# Side-chain replacements in a minibinder against a DUF1330 protein

The target was a bacterial DUF1330 domain-containing protein, possibly a single domain of it. Its site combined a largely nonpolar helical surface with nearby strand and loop residues, and included three arginines.

Target sequence: MSKVIQVVVYKSVSDPEKLAAYAVLARPAMEKAGAKFIARGVPFAVKEDGEAVRTIVIEWESMEAAENGYNSPDYQNALKALDNGAKRAFMYLDAD

Starting binder, 91 residues: SARILKALLKITKMVAEKPEVKASKELTATLKSVISGLKKGIANPDLSISEAIELIDEQIKKLSKYPIFNALVDAFEIFKEYLVKKRKASQ

The binder's fifth helix lay against target P16, E17, L19, A20 and V42 and formed salt bridges with target R27, R40 and R54. From the first helix, binder R3 and A7 reached target E17. All structures and binding effects here were computed, and experiments might show otherwise. Each variant was made from the current lead, initially the starting binder.

## N70W/E77Q

Binder N70 rested against target R27, and binder E77 formed a salt bridge with target R40. N70W/E77Q was predicted to leave binding about as tight, and was not kept. The tryptophan retained R27 and added a backbone hydrogen bond to R40, while the glutamine hydrogen-bonded to R40. A gain may have offset the lost charge pair.

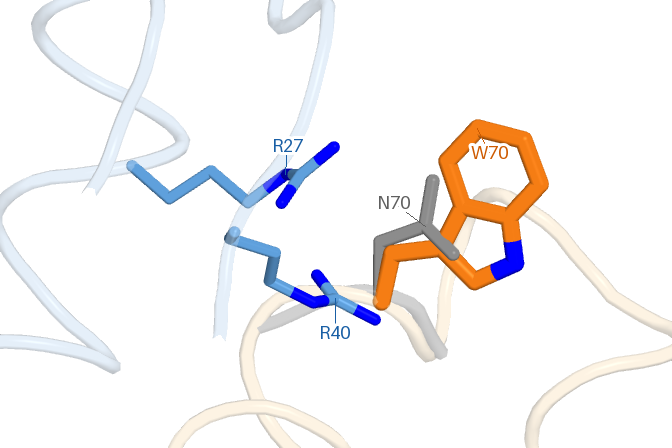
N70W beside target R27 and R40, with the old side chain gray, the new one orange and target residues blue. Dashes in these pictures mark polar contacts in a single prediction; some don't hold up in repeat predictions, and the text doesn't count them.

## D74S/E81A

Binder D74 paired with target R27 and R40, while binder E81 paired with target R54 and lay against V42. What D74S/E81A produced was weaker predicted binding. The serine hydrogen-bonded to R40 and the alanine only grazed V42. Binder E77 picked up R54, apparently too little compensation for the lost salt bridges.

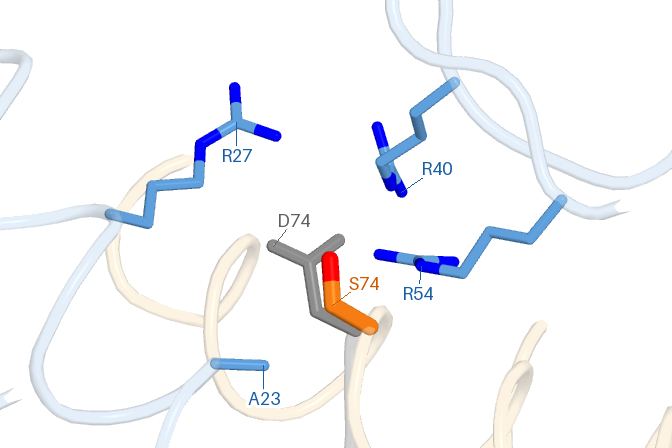
D74S with target A23, R27, R40 and R54.

## E81A/Y82I

Binder E81 engaged target V42 and R54, and binder Y82 covered target P16. In terms of modelled binding, E81A/Y82I was a large step backward. The isoleucine still met P16, but the alanine lost R54. Binder D74 switched from target R27 to R54, and binder E77 lost target R40, suggesting a wider disruption of charge pairing.

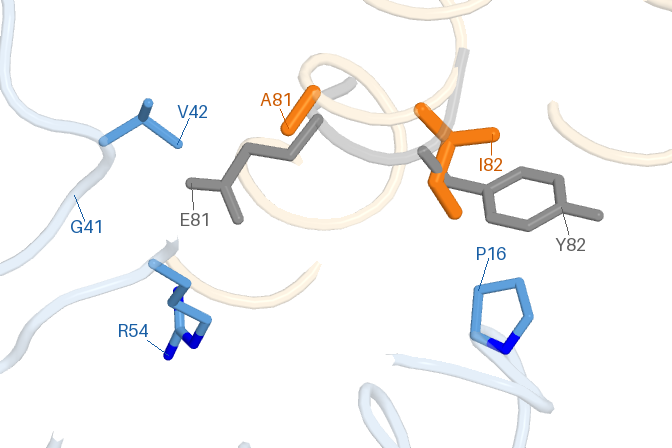
E81A/Y82I with target P16, G41, V42 and R54.

## A75I/F79K

Binder A75 lightly brushed target A20 and V24, and binder F79 sat on target P16, E17 and A20. The thing to know about A75I/F79K was that it greatly weakened the predicted interaction. No reliable pose emerged, so contacts could not explain why. Crowding and burial of a charge were both plausible.

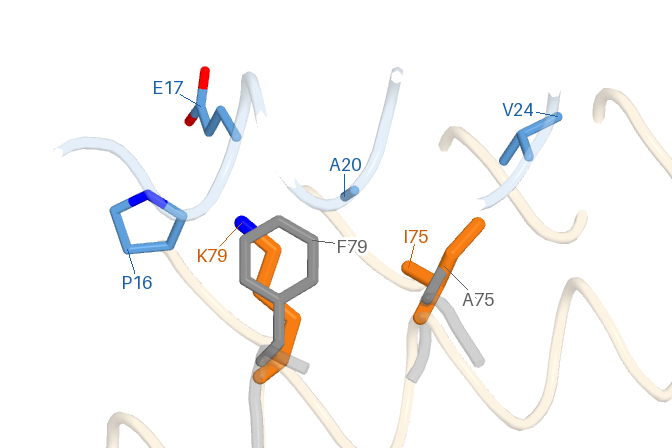
A75I/F79K with target P16, E17, A20 and V24.

## A75T/E81D

Binder A75 skimmed target A20 and V24, while binder E81 reached target V42 and R54. What A75T/E81D did to computed binding was weaken it sharply. The threonine met A20 and the aspartate kept the R54 salt bridge, but binder I78 lost target P16 and A20. Extra bulk, a shorter acid, or both may have unsettled the helix.

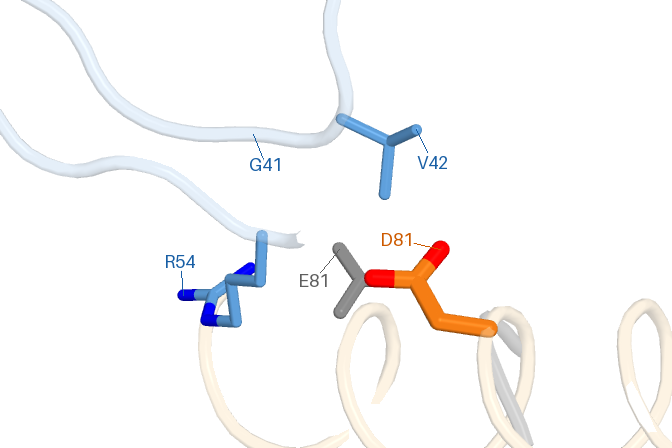
E81D with target G41, V42 and R54.

## I78L

Binder I78 nestled among target P16, L19, A20 and R54. By prediction, I78L left the binder holding the target far less tightly. Leucine retained only L19 and R54, and new contacts from binder A71 and A75 did not compensate. Since the two side chains are isomers, shape probably mattered more than hydrophobicity.

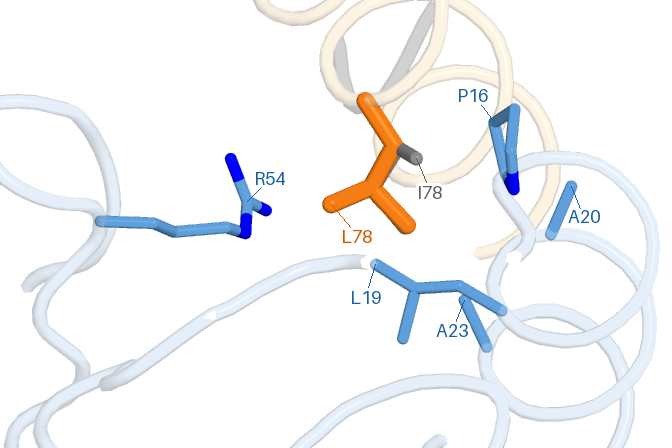
I78L with target P16, L19, A20, A23 and R54.

## E81L

Binder E81 both touched target V42 and paired with target R54. What E81L produced was much weaker modelled binding. Leucine kept V42 but lost R54, and the salt bridges of binder R3 and E77 also disappeared. Nonpolar contact seemed a poor substitute for a carboxylate facing arginine.

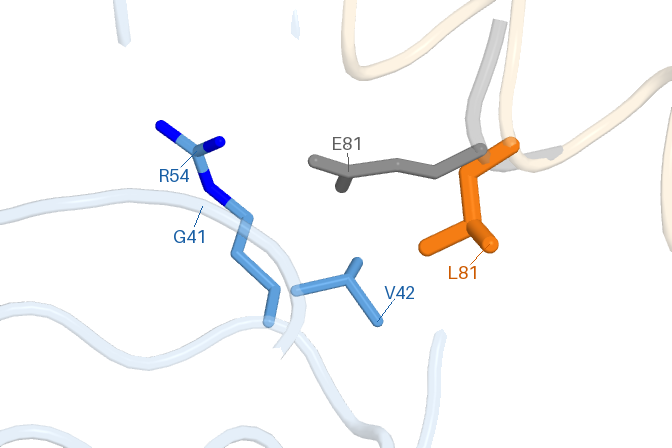
E81L with target G41, V42 and R54.

## V73D/I78L

Binder V73 scarcely reached target R40, whereas binder I78 contacted target P16, L19, A20 and R54. In predicted binding, V73D/I78L fell far behind the current lead. The aspartate paired with R40, but binder E77 lost that pairing, and leucine again missed P16 and A20. Trading one salt bridge for another apparently could not rescue the leucine.

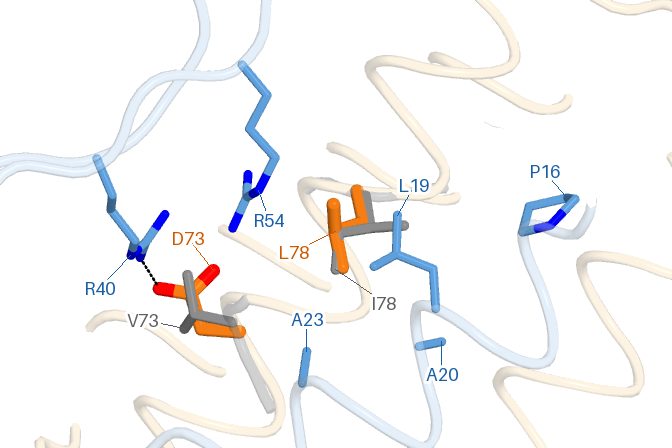
V73D/I78L with target P16, L19, A20, A23, R40 and R54.

## A71P

Binder A71 lay against target R27. The main point about A71P was that it left the computed interaction about the same, so the lead stood. Proline touched target V24, R27 and P28, and binder A75 settled onto target A20. The added contacts did not explain the unchanged result.

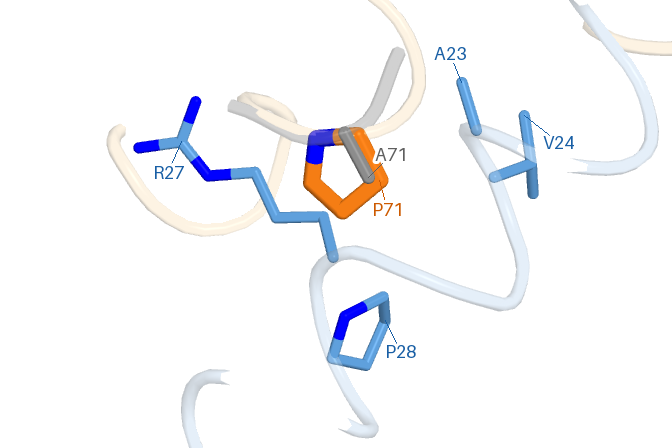
A71P with target A23, V24, R27 and P28.

## A71G/D74Q

Binder A71 touched target R27, and binder D74 bridged target R27 and R40. What A71G/D74Q did to predicted binding was strengthen it, and this variant became the current lead. The glutamine lay along both arginines and hydrogen-bonded to R27, while the glycine made little contact. Binder N70 gained a hydrogen bond to target E31, and target A20 exchanged binder I78 for A75. The helix may have seated better, though neither replacement was tested alone.

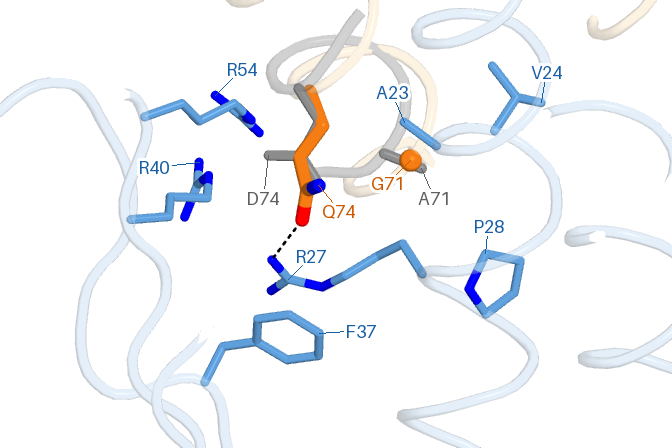
A71G/D74Q with target A23, V24, R27, P28, F37, R40 and R54.

## E81V

Binder E81 still touched target V42 and paired with target R54. E81V was expected to leave binding far looser. Valine preserved only the V42 contact, again pointing to the salt bridge as the valuable part.

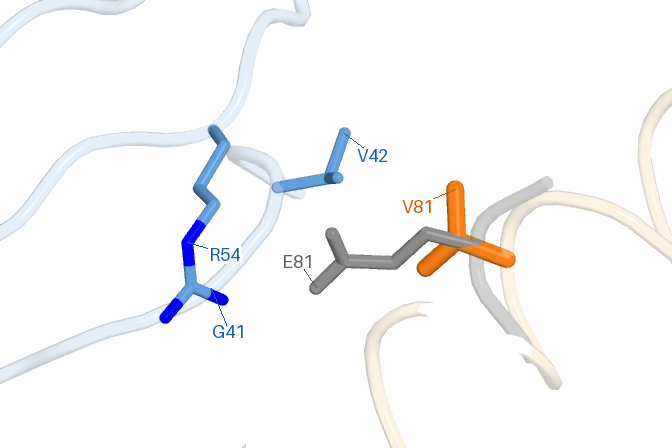
E81V with target G41, V42 and R54.

## A75L

Binder A75 now rested on target A20. What A75L produced was far weaker predicted binding. The binder adopted a different pose, with leucine against the target's E17, A21 and A81. The original arrangement probably lacked room for it, consistent with the earlier isoleucine and threonine variants.

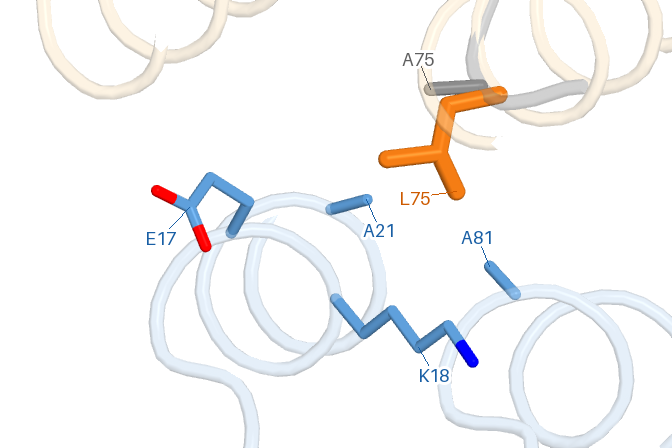
A75L with target E17, K18, A21 and A81, the old binder superimposed on the new pose.

## N70S

Binder N70 touched target R27 and hydrogen-bonded to target E31. In terms of computed binding, N70S was a step backward from the current lead. Serine kept R27 but lost the hydrogen bond, presumably because it was too short.

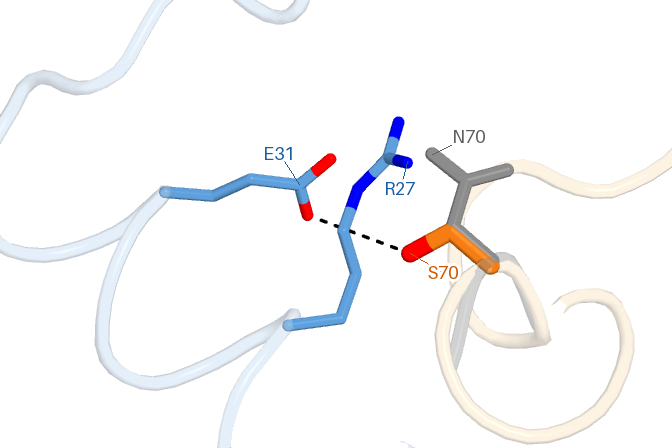
N70S with target R27 and E31.

## F79L

Binder F79 covered target P16, E17 and A20. The thing to know about F79L was that it strengthened the modelled interaction, and it was carried forward. Leucine kept the same partners, binder I11 gained target A20 and V24, and binder I78 traded target P16 for A20. Removing the ring likely let the first helix approach the target.

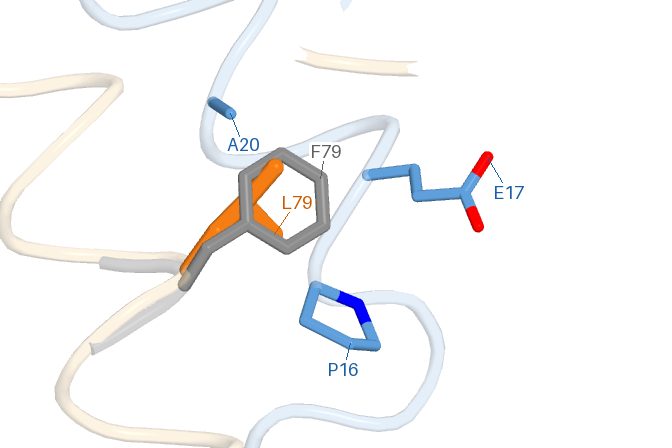
F79L with target P16, E17 and A20.

## P67R

Binder P67, in a loop, only grazed target E31. What P67R did to predicted binding was leave it roughly as it was, and it was not retained. Arginine hardly reached E31 either, so this position was probably too peripheral for opposite charges to help.

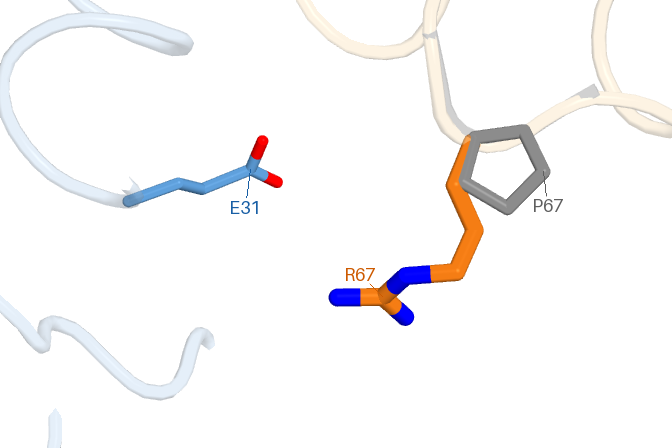
P67R with target E31.

## E77Q

Binder E77 formed a salt bridge with target R40. On its own, E77Q left the binder holding less tightly in the prediction. Glutamine still hydrogen-bonded to R40, suggesting that the charge itself contributed. N70W may have masked this cost earlier, although that variant came from a different lead.

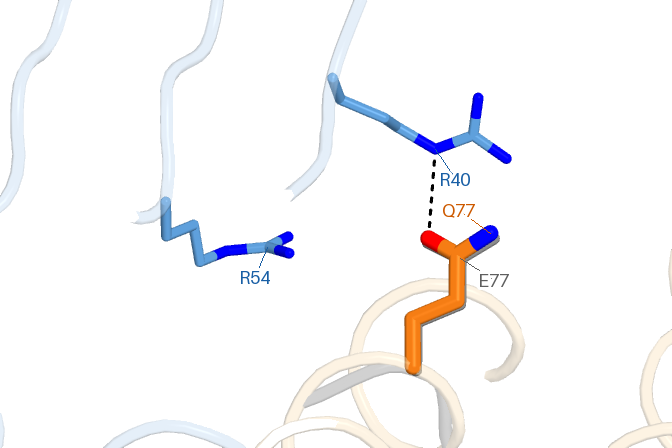
E77Q with target R40 and R54.

## V73L/L79F

Binder V73 brushed target R40, and binder L79 sat on target P16, E17 and A20. What V73L/L79F produced was weaker computed binding. Both positions kept their partners, but binder I11 lost target A20 and V24. This supported the idea that phenylalanine held the first helix away, though V73L could have contributed.

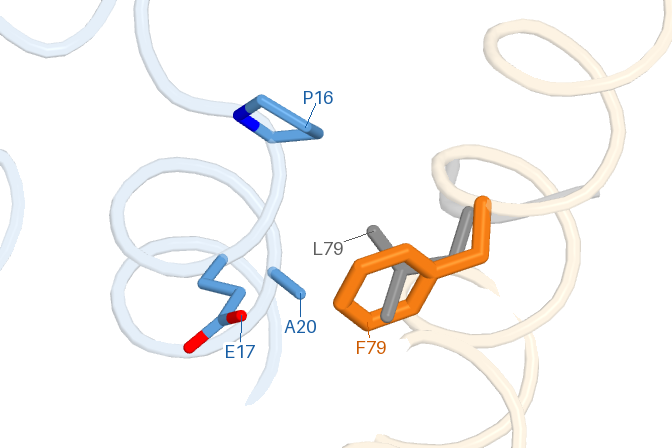
L79F with target P16, E17 and A20.

## I11V/I78Y

Binder I11 touched target A20 and V24, and binder I78 met target L19, A20 and R54. In predicted binding, I11V/I78Y was neither a clear gain nor a loss, and the lead stood. Valine kept both partners. Tyrosine hydrogen-bonded to target Y10 and lay against it, L19, A23 and R54. Binder I4, V15 and L72 gained contacts while binder L79 lost target E17, suggesting a different but comparable fit.

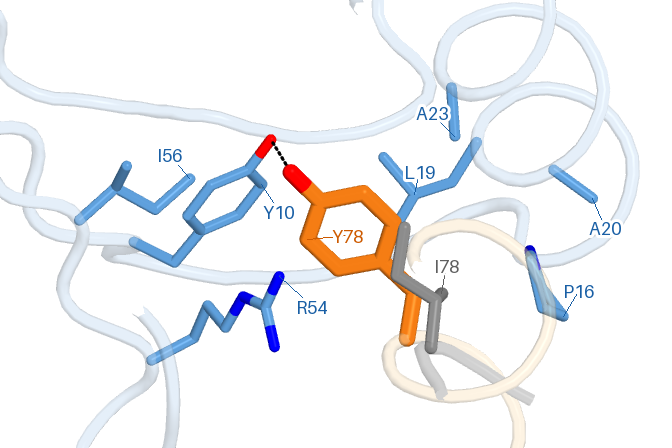
I78Y with target Y10, P16, L19, A20, A23, R54 and I56.

## Q74L/I78A

Binder Q74 lay along target R27 and R40, hydrogen-bonding to the former, and binder I78 contacted target L19, A20 and R54. The main point about Q74L/I78A was that it weakened the predicted interaction. Leucine met target A23 and both R27 and R40, exchanging the R27 hydrogen bond for a backbone one to R54. Alanine reached only L19, and binder I11 lost its contacts. Reduced packing was a plausible cause, but the two replacements could not be separated.

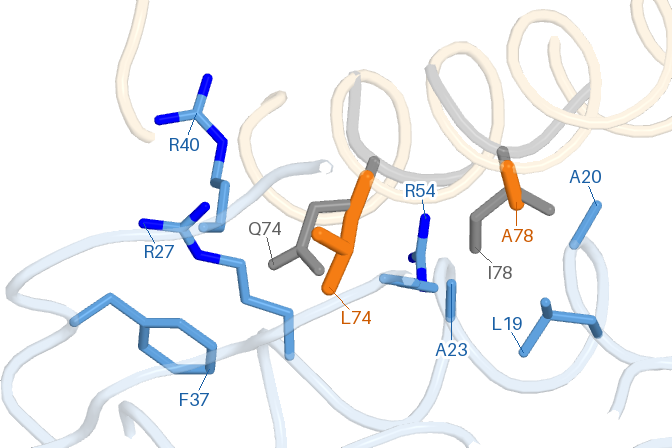
Q74L/I78A with target L19, A20, A23, R27, F37, R40 and R54.

## A71G/D74Q/F79L and what the target favored

The best design carried A71G/D74Q/F79L. Its predicted binding was far better than that of the start, and its interface was modelled with confidence.

Final binder: SARILKALLKITKMVAEKPEVKASKELTATLKSVISGLKKGIANPDLSISEAIELIDEQIKKLSKYPIFNGLVQAFEILKEYLVKKRKASQ

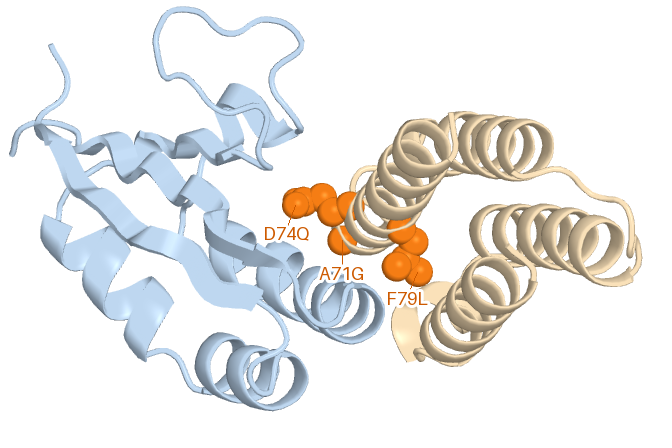
The final complex, with the target pale blue, the binder pale orange and side chains that differ from the start as orange spheres.

The predictions favored a fifth helix that matched the target's arginines individually: glutamates at binder positions 77 and 81 for target R40 and R54, and a neutral glutamine at 74, introduced together with glycine at 71, for target R27. Binder position 70 did better with asparagine, which reached target E31, than with serine.

Over the target's nonpolar surface, the predictions favored fit over bulk. On the binder, that meant alanine at 75, isoleucine at 78 (or tyrosine alongside I11V) and leucine at 79, with I11 reaching target A20 and V24. Binder Y82 against target P16, and binder R3 and A7 against target E17, completed the interface, although none was tested alone. The predictions argued against enlarging binder position 75, placing leucine at 78, restoring phenylalanine at 79, or removing the negative charge at 77 and especially at 81.